Engineer: The target is an AraC family transcriptional regulator from Bacteroidales, possibly just one domain: MDNGLTRDRTAEMIGTNRTYLSRVINEKTGMSFVNYLNSYRIEKALEILSDTDDDTPLKAIGPAVGFSSMSTFYKLFQEKVGMTPTKYRQKIIEISKNDNLTKSA

The starting nanobody, numbered sequentially like the target, is: QVQLVESGGGLVQPGGSLRLSCAASGSTSRIFKWGWYRQAPGEQRESVASMRRDGRIKYADSVKGRFTISRDNAKNTVALQMNSLKPEDTAVYYCHASSIINFRPQHYWGQGTQVTVSS

Here is the predicted structure of the unmutated complex.
Amino acid sequence: MDNGLTRDRTAEMIGTNRTYLSRVINEKTGMSFVNYLNSYRIEKALEILSDTDDDTPLKAIGPAVGFSSMSTFYKLFQEKVGMTPTKYRQKIIEISKNDNLTKSA
Amino acid sequence: QVQLVESGGGLVQPGGSLRLSCAASGSTSRIFKWGWYRQAPGEQRESVASMRRDGRIKYADSVKGRFTISRDNAKNTVALQMNSLKPEDTAVYYCHASSIINFRPQHYWGQGTQVTVSS
């Protein structure tokens, strides 16, 4: 995720003004642009953290998905996921050791 | 809500080739990683190949250079081209997909397709 992705940059990329972009996002999702963007970023962080083949260091995940502040990343991750990125990765590693070979349901 | 259906398994002689296909249906737009796993009798299931949405591909060392994972232009089908097959490749092969739903990972598995390489 490019850390330069903002309302203005997104609007420039698709050729529209930021007020229109914010209105479309709100109408389609019920979220502010910032909340929508941060939800997307948290989803991307989860993709990294949920893949046992991905060894990206925890300190690099926030920047990789577009957060400039580690405290903001940890706060929002905990808010949306219910635990810190550290605890989440620990849990995924533990589950992987015990049932990585889960059969099809 | 994702269903995966494998096809293309069968019996083949050593040195032969097979192409496995996995058709995905349902809510497939959120899939971020596709993969193939295999399980031989008496052994643990192991990852064979995986592909991320961003194009990153990973193979098990035992199959590098022989197997190729690919995705169709339609994004709803994942294939595994298996060349230079060996008896040790004999296993049930499973298609796997991962997605994030409501900030939680979801894992989907197919029913499996048998690949037998007779020596």

Analyst: Every structure and effect here comes from a computed prediction, not a measurement.

Engineer: The first round changes the binder's phenylalanine 32 to aspartate, in CDR1. What happens?

Analyst: The design is far less likely to bind, by the model. Phe32 rests against the target's Glu47, whereas the aspartate variant has no reliable placement. Trading a broad ring for a negative charge beside a glutamate probably costs packing and adds repulsion.

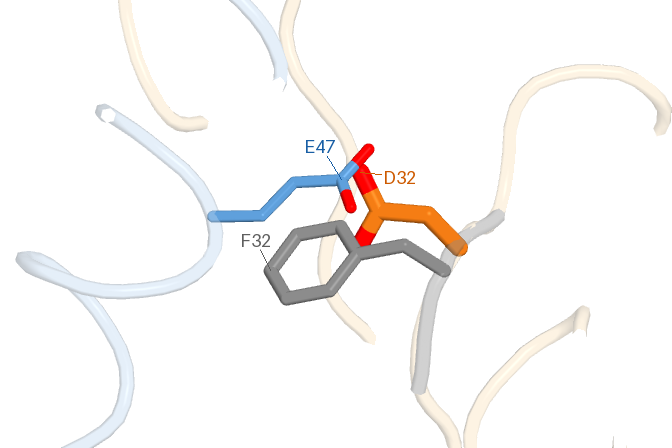
Phenylalanine 32 to aspartate near the target's Glu47, with the old side chain gray, the new one orange and target residues blue. The close-ups each come from a single predicted structure, whose polar contacts are dashed; the text counts only contacts that most of the models share.

Engineer: What about phenylalanine 32 to histidine?

Analyst: That is predicted to be harmful. Histidine still lies against the target's Glu47, but its smaller, more polar ring may cover that side chain less well.

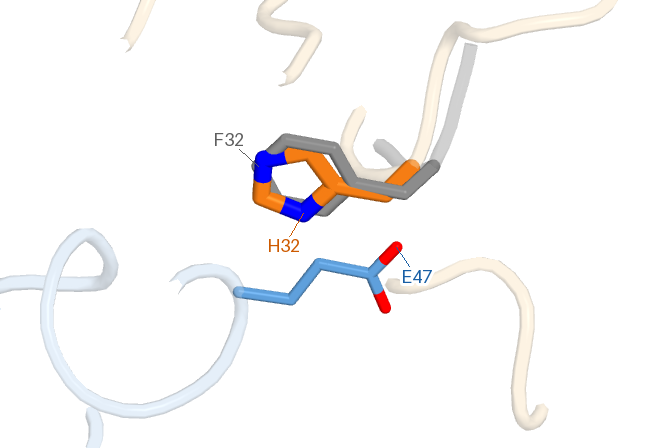
Phenylalanine 32 to histidine, with the target's Glu47.

Engineer: In CDR2, how does arginine 53 to histidine fare?

Analyst: It is predicted to be harmless, with no gain, so the baseline stays. Arg53 forms a salt bridge with the target's Glu47 but sits near the like-charged Lys44. Histidine hydrogen-bonds to Glu47 instead, and relief from repulsion may offset the lost bridge. The binder's framework Trp109 also loses contact with the target's Lys103.

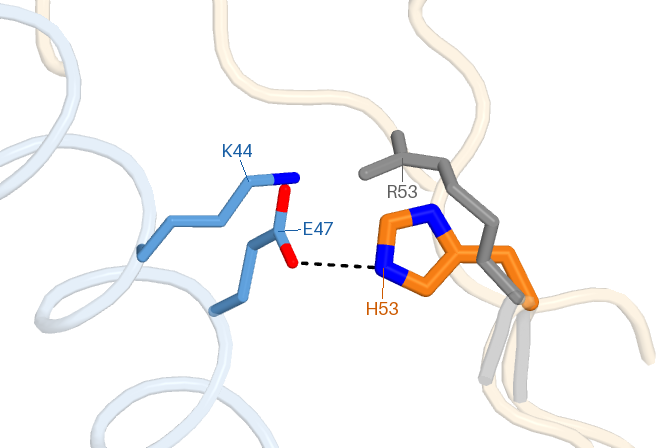
Arginine 53 to histidine, with the target's Lys44 and Glu47.

Engineer: And its neighbour, arginine 52 to glutamine?

Analyst: The variant is predicted to bind more weakly. Arg52 makes salt bridges with Asp51 and Asp54 in a target loop, while glutamine offers only a hydrogen bond to Asp51. A neutral amide seems a poor substitute for positive charge among these acids.

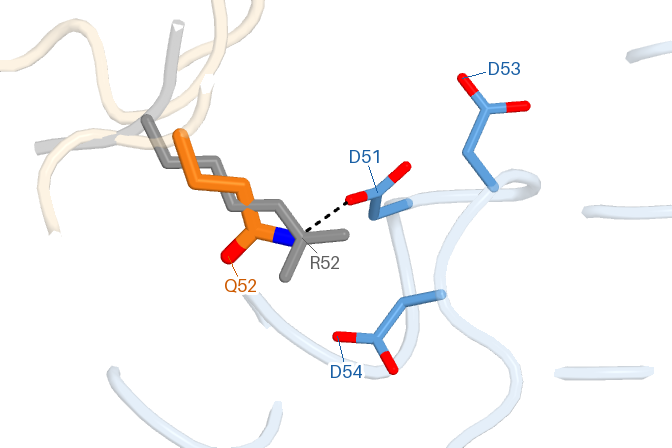
Arginine 52 to glutamine, with the target's Asp51, Asp53 and Asp54.

Engineer: Suppose we change arginine 53 to lysine.

Analyst: The modelled interface deteriorates. Lysine keeps the charge but gives up the bridge to the target's Glu47 and finds no lasting partner. The binder's Trp109 again leaves the target's Lys103, though that also happens with histidine. Positive charge alone is evidently insufficient here.

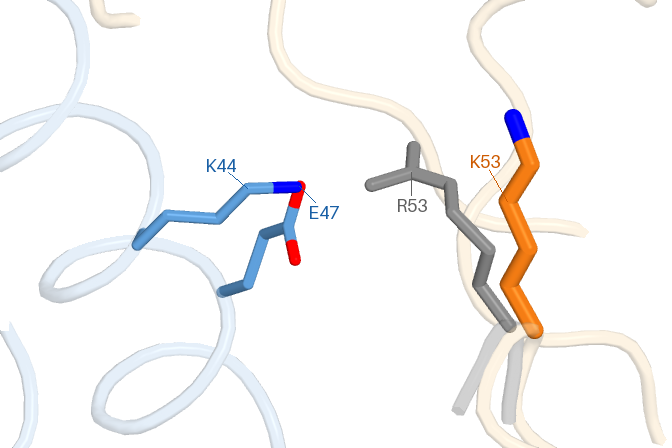
Arginine 53 to lysine, with the target's Lys44 and Glu47.

Engineer: What does lysine 58 to tyrosine do, further along CDR2?

Analyst: Predicted binding is about the same, and the baseline stands. Lys58 both touches the target's Asp53 and forms a salt bridge with it; tyrosine keeps only the packing. The binder shifts, its Ser47 gaining a hydrogen bond to Asp53 and its Arg52 losing the bridge to the target's Asp54. These may roughly cancel.

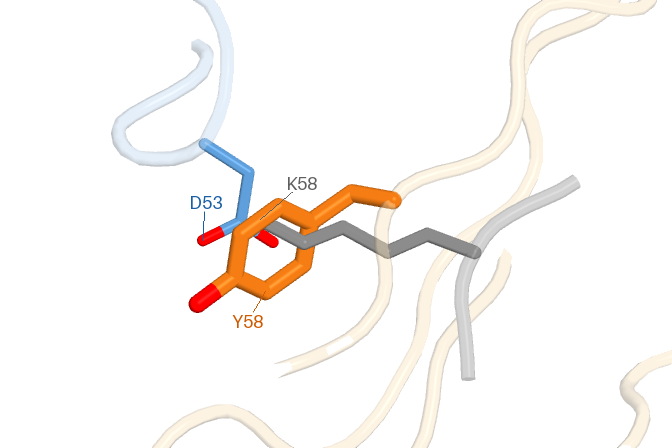
Lysine 58 to tyrosine, with the target's Asp53.

Engineer: Back in CDR1, what about phenylalanine 32 to leucine?

Analyst: It is predicted to be very harmful. The model cannot settle on a bound arrangement, so nothing dependable replaces the ring's contact with the target's Glu47. Leucine is hydrophobic too, which suggests that a flat shape matters more than greasiness.

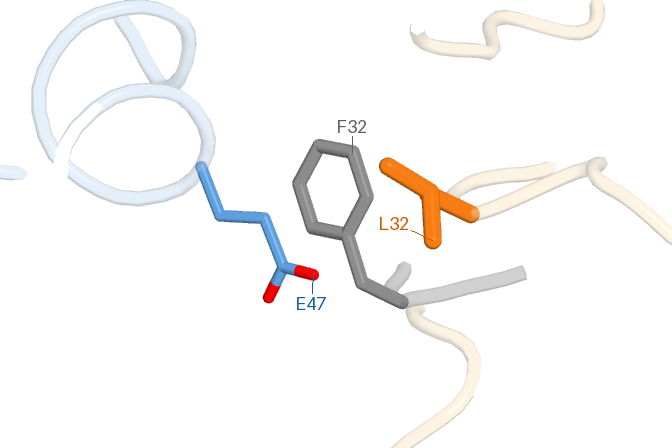
Phenylalanine 32 to leucine, with the target's Glu47.

Engineer: And phenylalanine 32 to asparagine?

Analyst: By the model, binding becomes much less likely. There is again no trustworthy placement to compare with Phe32 on the target's Glu47. Asparagine is neutral, so repulsion alone probably does not explain the aspartate result. Among these substitutes, only the aromatic histidine preserves a defined contact.

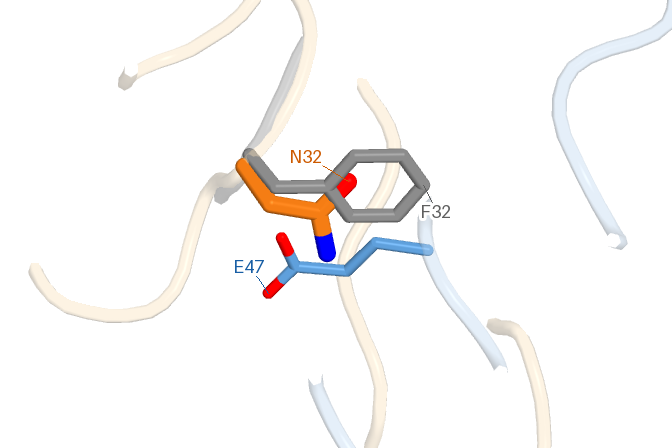
Phenylalanine 32 to asparagine, with the target's Glu47.

Engineer: In CDR3, what comes of phenylalanine 103 to glutamate?

Analyst: The modelled interface deteriorates sharply. Phe103 nestles among the target's helical residues Ser39, Ile42, Glu43, Leu46 and Lys80, while the glutamate variant cannot be positioned with confidence. A carboxylate would presumably be costly to bury against Ile42 and Leu46, with Glu43 nearby.

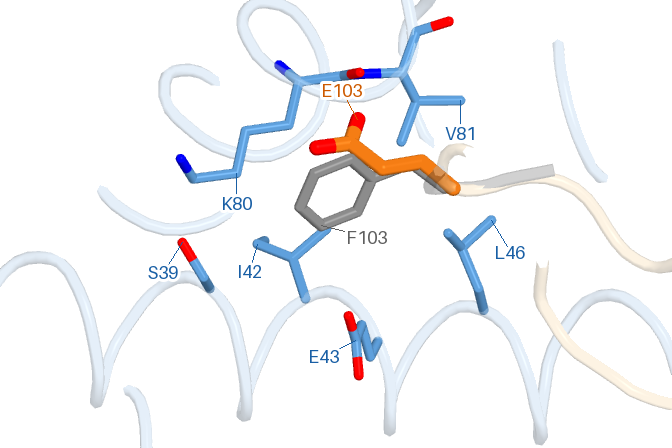
Phenylalanine 103 to glutamate, laid onto the earlier design's pose, with the target's Ser39, Ile42, Glu43, Leu46, Lys80 and Val81.

Engineer: How about lysine 58 to asparagine?

Analyst: This change is predicted to be helpful, and it becomes the baseline. Asn58 still sits against the target's Asp53, without lysine's salt bridge. Together with tyrosine, that suggests the charge is dispensable, but the contacts do not explain why asparagine does better.

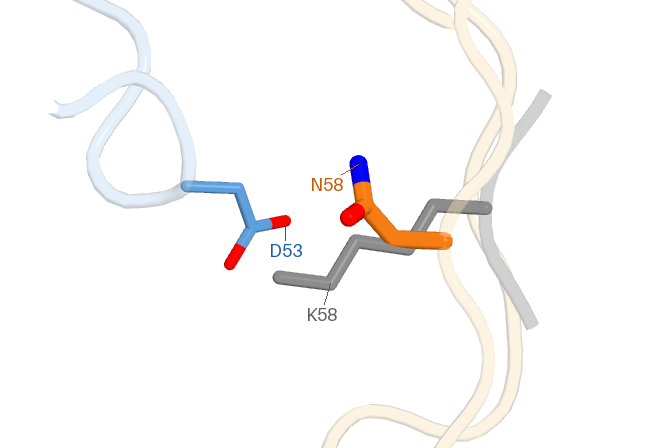
Lysine 58 to asparagine, with the target's Asp53.

Engineer: With Asn58 in place, what does phenylalanine 103 to glutamate do?

Analyst: Once more, the design is predicted to bind far more weakly. The ring's fit around the target's Ile42 and Leu46 gives way to an uncertain arrangement. The gain in CDR2 apparently cannot compensate for losing this anchor.

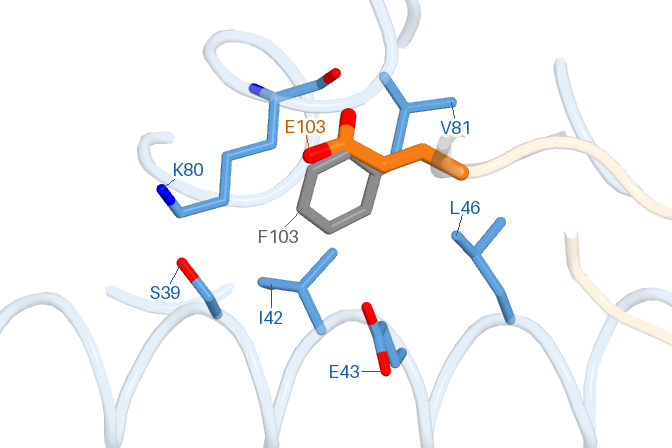
Phenylalanine 103 to glutamate, laid onto the earlier design's pose, with the target's Ile42, Leu46 and neighbouring residues.

Engineer: Also in CDR3, what about proline 105 to leucine?

Analyst: The modelled interface improves, so Leu105 joins Asn58 in the baseline. Pro105 lies against the target's Tyr88, whereas leucine contacts the target's Ser50. Its longer side chain may fit this helical surface better, and removing proline's backbone constraint could also help.

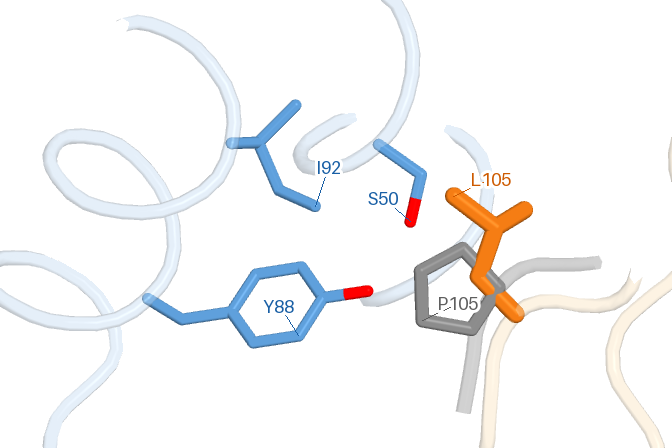
Proline 105 to leucine, with the target's Ser50, Tyr88 and Ile92.

Engineer: What if the binder's own serine 50 goes to arginine, in CDR2?

Analyst: The change is predicted to be neutral and is not kept. Serine only grazes the target's Asp53, while arginine forms a salt bridge with it. The binder's Arg52 gains packing against the target's Asp54, but the binder's Arg56 loses its bridge to that residue. The extra charge seems to redistribute contacts without net benefit.

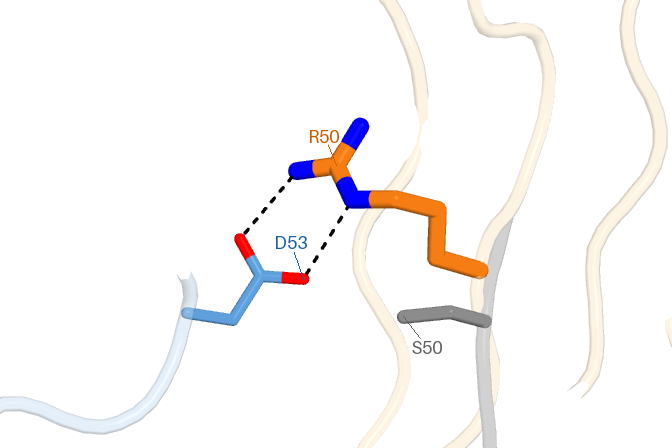
The binder's serine 50 to arginine, with the target's Asp53.

Engineer: And phenylalanine 103 to aspartate?

Analyst: The model finds this much less likely to bind. No credible complex emerges once the ring leaves its hollow by the target's Ile42, Glu43 and Leu46. As with glutamate, lost bulk and added negative charge could both contribute.

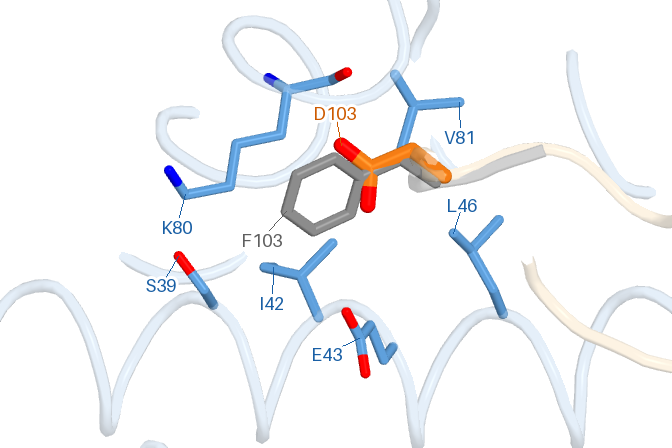
Phenylalanine 103 to aspartate, laid onto the earlier design's pose, with the target's Ser39, Ile42, Glu43, Leu46, Lys80 and Val81.

Engineer: How does leucine 105 to isoleucine compare?

Analyst: Weaker binding is predicted, so leucine stays. Both touch the target's Ser50, leaving the difference unexplained by contacts. Isoleucine branches closer to the backbone, which might suit the loop less well.

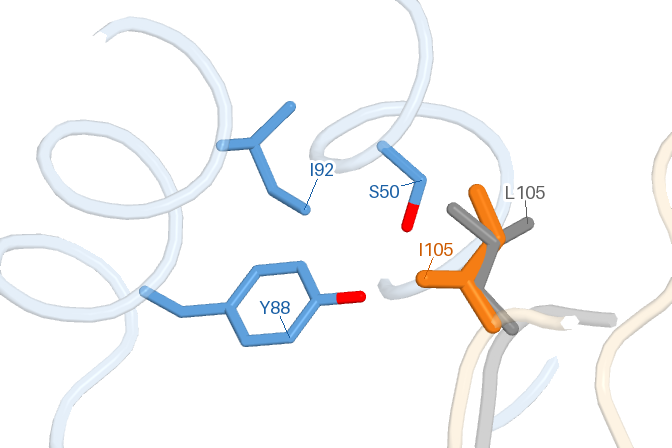
Leucine 105 to isoleucine, with the target's Ser50, Tyr88 and Ile92.

Engineer: What happens with arginine 53 to glutamate?

Analyst: It is predicted to be harmless but no better, so arginine remains. Glutamate has no persistent target contact, losing both the bridge to Glu47 and the unfavorable closeness to Lys44. The binder's framework Arg45 meanwhile gains contact with the target's Leu101. The bridge looks dispensable, and why lysine fares worse than histidine or glutamate remains uncertain.

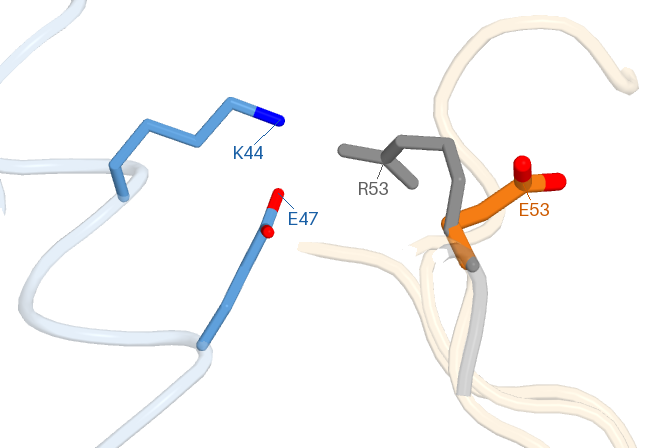
Arginine 53 to glutamate, with the target's Lys44 and Glu47.

Engineer: Which design is best overall?

Analyst: The one combining lysine 58 to asparagine with proline 105 to leucine. It has a confidently modelled interface and is predicted to bind far more tightly than the start.

Its sequence is: QVQLVESGGGLVQPGGSLRLSCAASGSTSRIFKWGWYRQAPGEQRESVASMRRDGRINYADSVKGRFTISRDNAKNTVALQMNSLKPEDTAVYYCHASSIINFRLQHYWGQGTQVTVSS

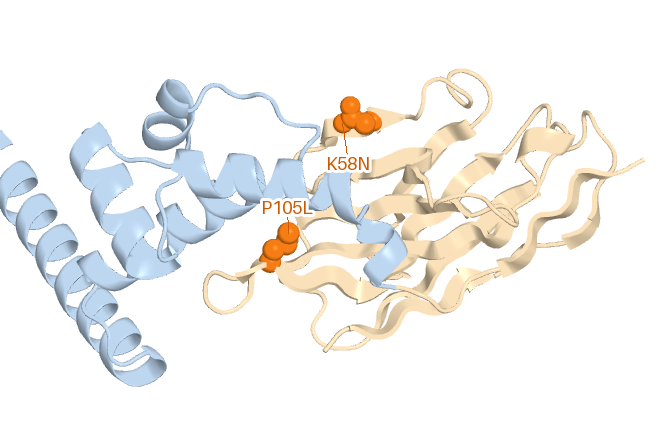
The final complex, with the target pale blue, the binder pale orange and the changed side chains, Asn58 and Leu105, as orange spheres.

Engineer: So what does this target want from a binder?

Analyst: The predictions favor aromatic anchors on its helical surface: the binder's Phe32 against the target's Glu47, and the binder's Phe103 beside the target's Ile42 and Leu46. They also favor positive charge at binder position 52, facing the target's Asp51 and Asp54. Asparagine is preferred at binder position 58, beside the target's Asp53, and leucine at 105, against the target's Ser50. Binder position 53 accepts arginine, histidine or glutamate.

Other modelled contacts are not tested directly. The binder's Arg30 pairs with the target's Glu43, its Lys33 and Arg56 engage the acidic loop, and its Ile100 covers the target's Leu46 and Glu47. Its His107 and Trp109 meet the target's tail around Leu101.

In the binder, the predictions argue against giving up phenylalanine at 32, especially for a non-aromatic residue, and against acids at 103, glutamine at 52, lysine at 53 and isoleucine at 105. They also give no reason to add positive charge at 50, since a new salt bridge there comes with the loss of another.